User: The target is an archaeal zinc/iron-chelating domain-containing protein: MKAKPWWKDGIEFLCQPDCGKCCEEPNGMVFLAESDIIRLANHFGLTTSEYLKQHCKRSIDGRFILASNVETKFCQYYNENKQCDVYVARPSQCQAFPFWQENLATKKHWKQVVNACPGLQSEDGMLIDGNTIRLHMNEDRIASVGIRHWSSE

My starting minibinder is: MEIEIKFAKKLNGELVPYAIVRPFNYDEEDDEFGFFEFGKPVIEQKYGKAILELYEGQLLIFFYDANFSGKSKEEIKEIVKKEVEKILKKIQ

Predicted structure:
């Protein structure tokens, strides 16, 4: 019998669009699901093959991930204004933040995330119900499996 | 058995349909095809990808990457209910 998750009744959250604090993770890896590759390629007016070649690299085990800025080690889309250049087309892992399984594993892990995320501290936060949190956890989980092989069709 | 169709509002504001099937009892040790494995997109559908979760004697089915352009909520509920019925036949 599985215990109820501590977040079953939901969590108040409102992403602050002018905030890029989650993008400041040095050498962070953002894995791409199939839909992420398609959406981002379309955002840049590229074919999916062109997008993968120009904007992505592979993890050690061959999964596509976003390339990093060589000098800062931050996400390549993290701009000079400390915002995401591709905010409306963000990878699904970024869209799911803060509702990753790792972050939600314990209240202790969660408290660390709250301290780092203004969206969890906002007085204007909206209740994100438990099943919506599960939906986002699954989006992160799907992207984490990753894509190792890509054909344009 | 009862199928309820609801909508989740994603953080980006997108409304995503999901289904709750209750009661649903399934022995995870008999999950030969891995329908409930972590991270696996389980079932490709005309209307996106379905992921299945067992929770408190219920089956939750989330539909990702679906395109319901031009459809009302009532039309979407009917489409999703039919897709759920197809999924239930697959996993039995």
């Amino acid at each position: 019998m599985k215990a109820k998750p501590w977040w079953k009744d939901g969590i108040e959250f409102l992403c602050q669009p002018d905030c890029g604090k989650c993008c400041e993770e040095p050498n962070g890896m953002v894995f791409l699901a199939e839909s992420d590759i398609i959406r981002l390629a379309n955002h840049f007016g590229l074919t999916t093959s062109e997008y993968l070649k120009q904007h992505c690299k592979r993890s050690i085990d061959g999964r596509f991930i976003l390339a990093s800025n060589v000098e800062t080690k931050f996400c390549q889309y993290y701009n000079e204004n400390k915002q995401c250049d591709v905010y409306v087309a963000r990878p699904s892992q970024c869209q799911a933040f803060p509702f990753w399984q790792e972050n939600l594993a314990t209240k202790k892990h969660w408290k660390q995330v709250v301290n780092a995320c203004p969206g969890l501290q906002s007085e204007d936060g909206m209740l994100i119900d438990g099943n919506t949190i599960r939906l986002h956890m699954n989006e992160d989980r799907i992207a984490s499996v990753g894509i190792r092989h890509w054909s344009s069709e | 058995m009862e199928i309820e169709i609801k909508f989740a509002k994603k953080l980006n504001g997108e409304l995503v349909p999901y289904a709750i099937v209750r009661p649903f009892n399934y022995d995870e040790e008999d999950d030969e095809f891995g329908f409930f494995e972590f991270g696996k997109p389980v079932i490709e559908q005309k209307y996106g990808k379905a992921i299945l979760e067992l929770y408190e004697g219920q089956l939750l089915i989330f539909f990702y990457d679906a395109n319901f352009s031009g459809k009302s909520k009532e039309e979407i509920k009917e489409i999703v209910k039919k897709e759920v019925e197809k999924i239930l036949k697959k996993i039995q």

Where does it sit?

Reply: Mainly along the target helix spanning Asn131 to Ile142. Binder Leu11 reaches into a largely hydrophobic pocket beside it, and salt bridges flank the interface. All structures and binding effects here come from computation rather than experiment.

User: I'll call the best design so far the template. Swapped residues are always the binder's, and their partners the target's. I'm thinking about glutamates 53 and 56 to glutamine. Worth it?

Reply: Glu53, on strand 4, forms a salt bridge with Arg134 and a hydrogen bond with Asn138, while loop residue Glu56 rests against Lys4. Probably not; binding is predicted to fall sharply. No reliable bound arrangement emerges. Removing two negative charges near basic target residues may be responsible.

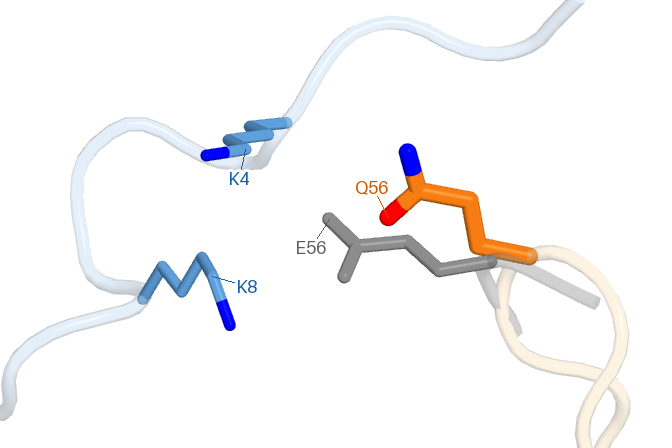
Glutamate 56 to glutamine, overlaid on the template's pose, with the old side chain gray, the new one orange, and target Lys4 and Lys8 blue. Throughout, dashed lines are the polar contacts of just the one model drawn; the text counts only contacts that most of the models share.

User: What is the expected outcome of changing that same pair, glutamate 53 to serine and glutamate 56 to asparagine?

Reply: Probably diminished binding. Both only graze their former partners, presumably for lack of reach and charge. Binder Ala8 and Phe38 also lose their respective contacts with target Thr132 and Arg141.

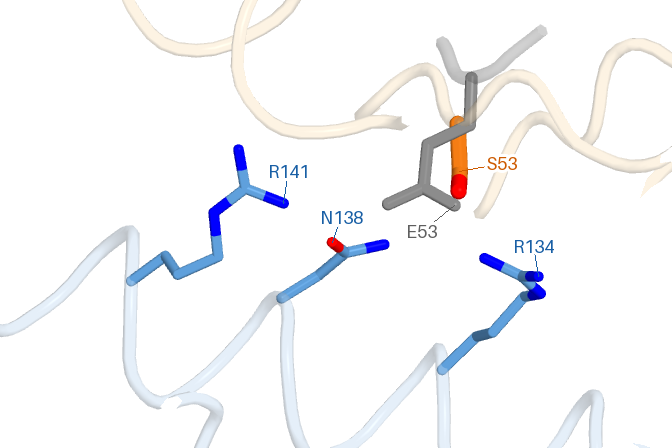
Glutamate 53 to serine, near target Arg134, Asn138 and Arg141.

User: What's leucine 11 to arginine, with glutamate 53 to serine, likely to do?

Reply: Leu11 extends from a loop to nestle among Phe13, Phe99, Ile128 and His136, with a backbone hydrogen bond to His136. Glu53 holds Arg134 and Asn138. The mutant is expected to bind far more weakly, and has no dependable placement. Burying a charge in that pocket is a plausible cost, though the serine may contribute.

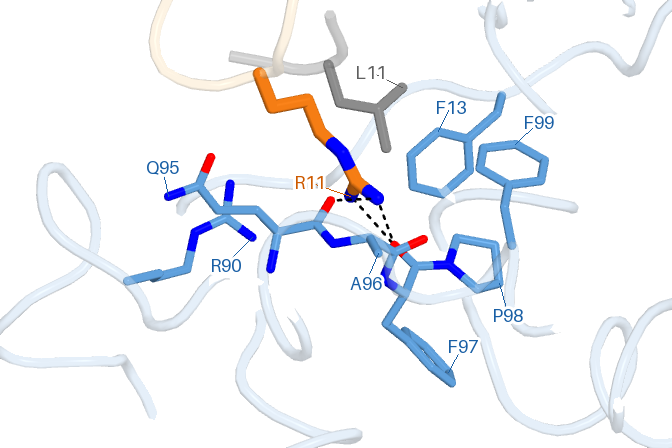
Leucine 11 to arginine, near target Phe13, Phe97 and Phe99.

User: Is leucine 11 to serine worth trying, with isoleucine 51 to phenylalanine?

Reply: Leu11 fills the pocket, and Ile51, on strand 4, lies against Asn138 and Ile142. Probably not; a steep drop is predicted, with no clear docking position. Serine may leave the pocket empty, and phenylalanine may crowd the helix.

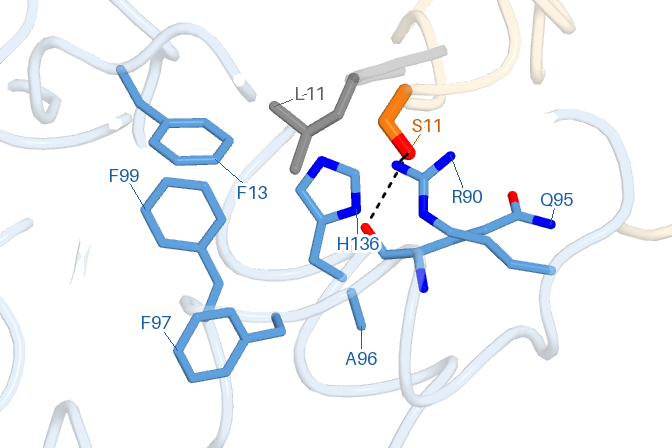
Leucine 11 to serine, near target Phe13, Phe99 and His136.

User: What should I expect from tyrosine 18 to threonine and aspartate 65 to asparagine?

Reply: Tyr18, on strand 2, leans on Asn131 and hydrogen-bonds to it, while loop residue Asp65 just brushes Ser35. Weaker binding is predicted. Thr18 has no lasting partner, and Asn65 remains marginal. Binder Thr18 may simply be too short, though other contacts shift too, including loss of the salt bridge from binder Glu28 to target Lys2.

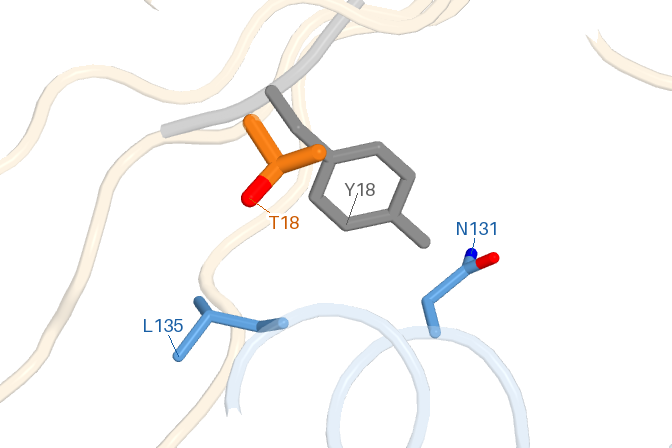
Tyrosine 18 to threonine, near target Asn131 and Leu135.

User: What are isoleucine 51 to methionine and glutamate 53 to threonine likely to do, given their contacts with Arg134, Asn138 and Ile142?

Reply: Likely enhance binding, by the prediction, so this becomes the template. Met51 keeps Asn138 and Ile142, and binder Val42 now meets target Ile142. Thr53 gives up the salt bridge and only skims Asn138, so that bridge is dispensable here. Flexible methionine and strand-favoring threonine may seat the sheet better, but their contributions can't be separated.

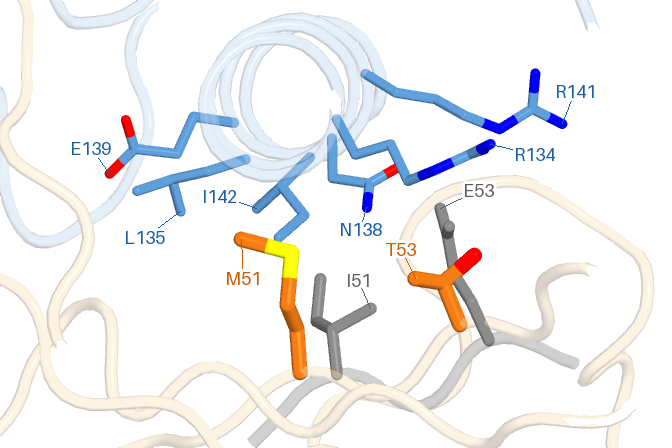
Isoleucine 51 to methionine and glutamate 53 to threonine, near target Arg134, Asn138 and Ile142.

User: I'm considering lysine 40 to phenylalanine and aspartate 65 to glutamate. Worth it?

Reply: These loop residues hardly reach Arg141 and Ser35, respectively. Probably, yes. A gain is predicted, and both swaps join the template. Phe40 lies against Asn138, Arg141 and Ile142, while Glu65 hydrogen-bonds to Ser35. The ring plausibly covers exposed nonpolar surface, and glutamate's extra carbon may supply the reach for its bond.

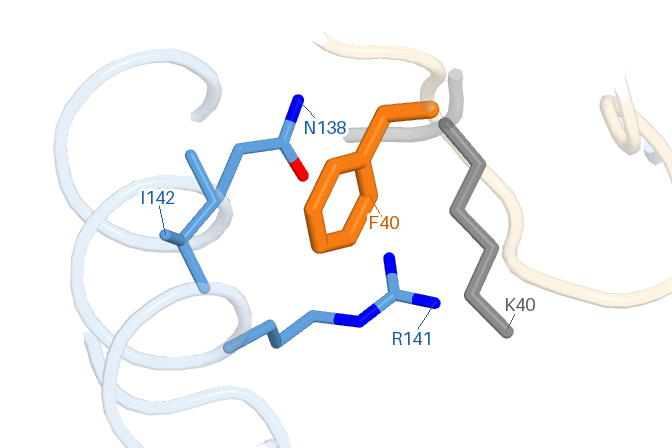
Lysine 40 to phenylalanine, near target Asn138, Arg141 and Ile142.

User: What is the expected outcome of glutamate 14 to lysine and tyrosine 55 to isoleucine?

Reply: Glu14, on strand 2, has no regular partner, while Tyr55, on strand 4, touches Pro5 and Arg134. Predicted binding is about unchanged, so the template stays. Ile55 keeps only Arg134, and binder Thr53 gains a hydrogen bond to target Asn138. These small changes may cancel.

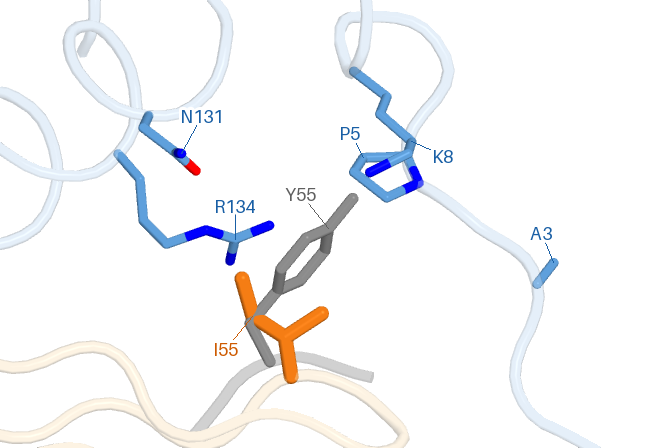
Tyrosine 55 to isoleucine, near target Pro5 and Arg134.

User: What are phenylalanine 62 to tyrosine and glutamate 65 to tryptophan likely to do?

Reply: Phe62, on strand 5, sits against Asn131 and Leu135, and Glu65 bonds to Ser35. The swaps are predicted to diminish binding greatly. Tyr62 retains only Leu135, Trp65 loses the hydrogen bond, and binder Phe40 slips off target Asn138. Either a hydroxyl in a snug spot or a bulky ring at the polar edge could explain it.

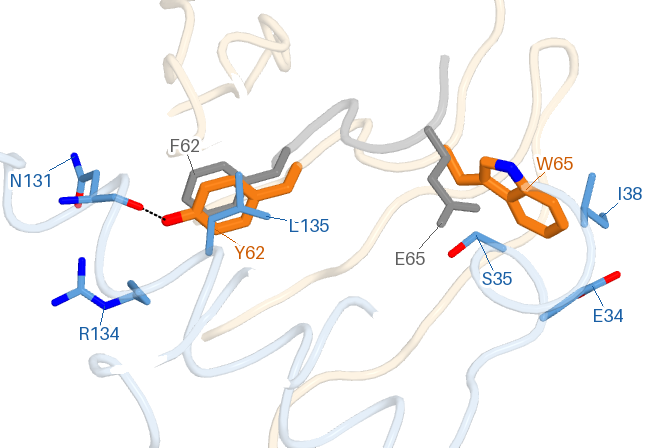
Phenylalanine 62 to tyrosine and glutamate 65 to tryptophan, near target Ser35, Asn131 and Leu135.

User: Would lysine 10 to threonine with leucine 11 to arginine be worthwhile?

Reply: Lys10, on strand 1, runs along Leu135 and His136 and pairs with Glu139, next to Leu11 in its pocket. Probably not; binding is predicted to fall heavily, and the binder's position is unresolved. The mutant presumably sacrifices both a salt bridge and a hydrophobic anchor.

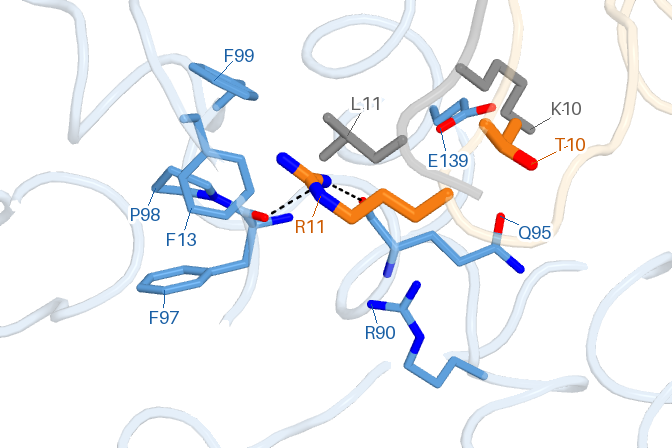
Lysine 10 to threonine and leucine 11 to arginine, near target Phe13, Phe99 and Glu139.

User: What should I expect from proline 41 to asparagine with tyrosine 55 to isoleucine?

Reply: Pro41, on strand 3, makes no persistent target contact, while Tyr55 meets Pro5 and Arg134. Improved binding is predicted, and the template takes both swaps. Asn41 has no steady partner either, and Ile55 keeps just Arg134, so contacts don't explain the gain. Since Ile55 brings no benefit alongside Lys14, removing proline from a strand may be what helps.

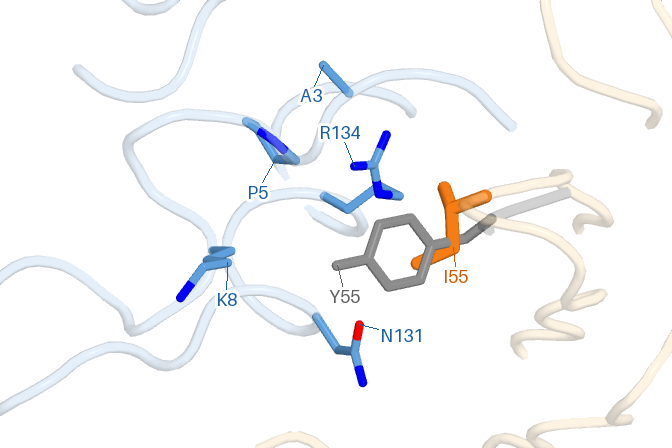
Tyrosine 55 to isoleucine, near target Pro5, Asn131 and Arg134.

User: What's lysine 49 to aspartate, plus glutamate 56 to aspartate, likely to do?

Reply: Lys49, on strand 4, forms a salt bridge with Glu34, and Glu56 touches Lys4. The swaps are expected to diminish binding. Neither aspartate holds on to the target. Asp49 may be repelled by Glu34, and Asp56 may fall short of Lys4.

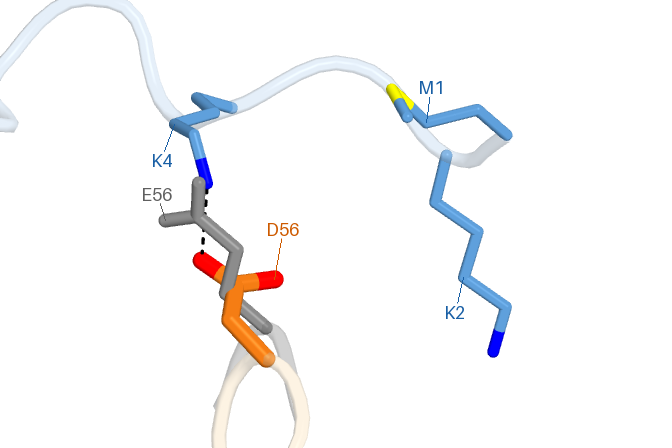
Glutamate 56 to aspartate, near target Met1, Lys2 and Lys4.

User: How about phenylalanine 40 to glutamate and phenylalanine 62 to isoleucine? Worth it?

Reply: Phe40 now covers Arg141 and Ile142, and Phe62 covers Asn131 and Leu135. Probably not; a large loss is predicted, without a trustworthy bound structure. Removing both rings likely strips away packing that a possible charge pair with Arg141 can't replace.

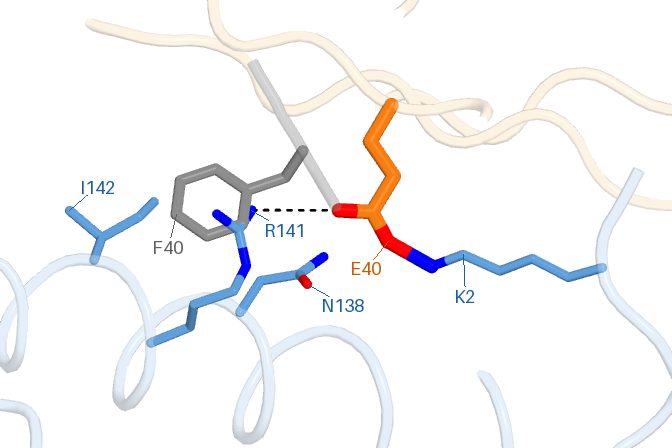
Phenylalanine 40 to glutamate, near target Arg141 and Ile142.

User: What is the expected outcome of leucine 11 to phenylalanine and glutamate 28 to serine?

Reply: Leu11 occupies the pocket, and loop residue Glu28 pairs with Lys2. Much weaker binding is expected, and no convincing complex appears. An earlier template improves despite losing that salt bridge, so I suspect the ring fits the pocket poorly, hydrophobic though it is.

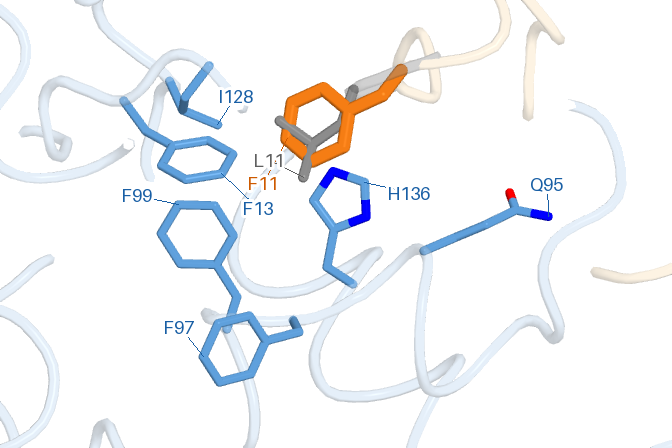
Leucine 11 to phenylalanine, near target Phe13, Phe99, Ile128 and His136.

User: What are phenylalanine 40 to arginine and threonine 53 to glutamine likely to do?

Reply: Phe40 rests on Arg141 and Ile142, while Thr53 only grazes Arg134 and Asn138. Likely diminish binding severely, according to the prediction, which leaves the placement uncertain. Arg40 may repel target Arg141, though Gln53 appears in another poor mutant and could share the blame.

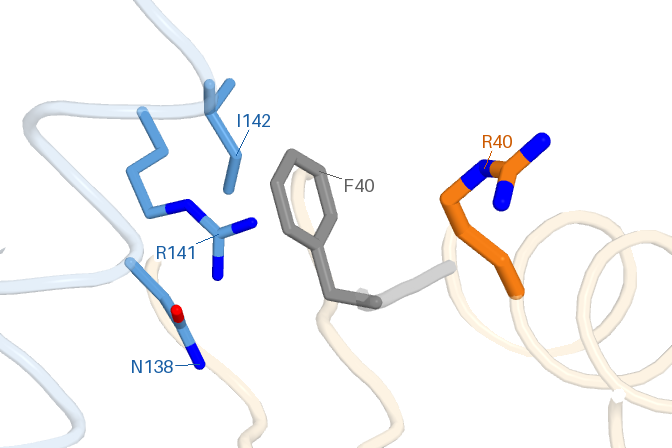
Phenylalanine 40 to arginine, overlaid on the template's pose, near target Asn138, Arg141 and Ile142.

User: Is leucine 11 to tyrosine with tyrosine 18 to lysine worth a try?

Reply: Leu11 sits in the pocket, and Tyr18 bonds to Asn131. Probably not; predicted binding drops steeply, with no settled orientation. Tyrosine may be too bulky and polar for the pocket, and lysine may not reproduce the ring's fit against Asn131.

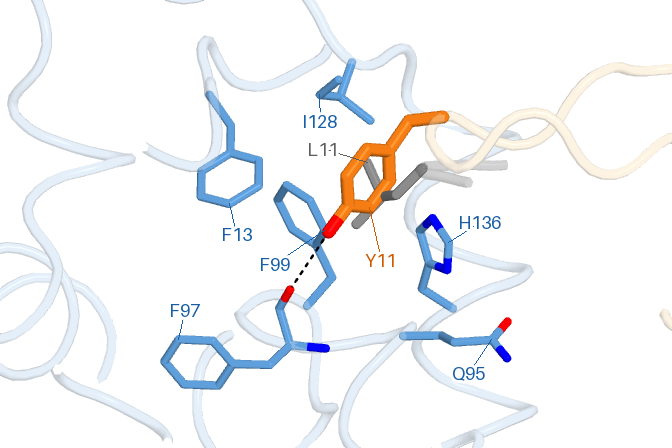
Leucine 11 to tyrosine, near target Phe13, Phe99, Ile128 and His136.

User: What should I expect from phenylalanine 38 to tyrosine and methionine 51 to arginine?

Reply: Loop residue Phe38 makes a backbone hydrogen bond with Arg141, and Met51 now spans Leu135, Asn138 and Ile142. Greatly diminished binding is predicted. Tyr38 keeps its bond and adds packing against Arg141, whereas Arg51 retains only Ile142. A charge on that mostly nonpolar patch seems the likelier cause.

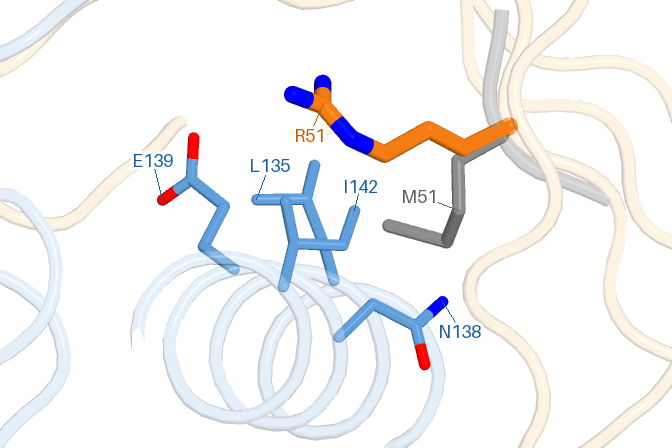
Methionine 51 to arginine, near target Leu135, Asn138 and Ile142.

User: What are lysine 10 to histidine and lysine 49 to aspartate likely to do?

Reply: These lysines pair with Glu139 and Glu34, respectively. Binding is expected to weaken greatly. His10 hydrogen-bonds to Glu139 and touches Gln95 and His136, but both salt bridges vanish, as does binder Leu11's backbone bond to target His136. Lost charge pairing and a disturbed pocket loop may both matter.

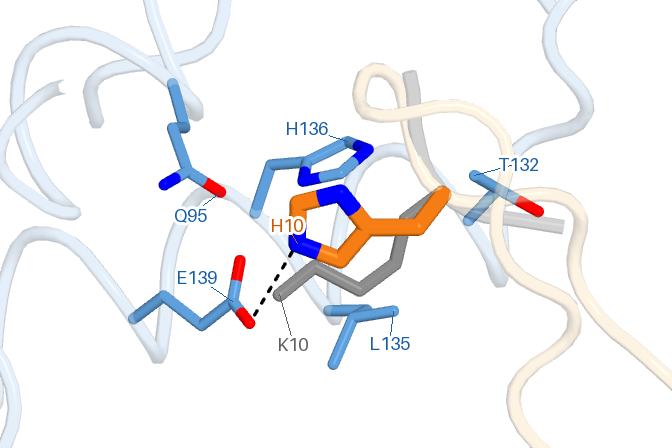
Lysine 10 to histidine, near target Gln95, His136 and Glu139.

User: Which design comes out best overall?

Reply: The current template, predicted to bind far better than the start, with a confidently modelled interface: MEIEIKFAKKLNGELVPYAIVRPFNYDEEDDEFGFFEFGFNVIEQKYGKAMLTLIEGQLLIFFYEANFSGKSKEEIKEIVKKEVEKILKKIQ

It carries lysine 40 to phenylalanine, proline 41 to asparagine, isoleucine 51 to methionine, glutamate 53 to threonine, tyrosine 55 to isoleucine and aspartate 65 to glutamate.

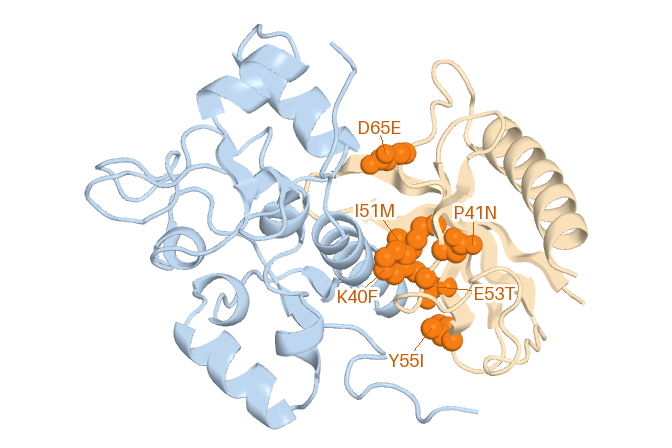
The whole final complex, with the target pale blue, the binder pale orange, and side chains that differ from the start as orange spheres.

User: So what does this target want from a binder?

Reply: The predictions favor leucine at binder position 11, in the pocket formed by target Phe13, Phe99, Ile128 and His136. Along the helix, they favor hydrophobic cover from binder Phe40, Met51 and Phe62, with Tyr18 bonding to target Asn131. Around the edges, they favor binder Lys10 and Lys49 opposite target Glu139 and Glu34, and binder Glu56 and Glu65 reaching target Lys4 and Ser35. Binder Asn41, Thr53 and Ile55 suit the strands in this combination.

Because the swaps come in pairs, individual preferences remain inferences. Still, the predictions argue against charged, small polar or aromatic replacements for binder Leu11, charges at positions 40 and 51, an acid facing target Glu34, and shortening the side chains that reach the rim.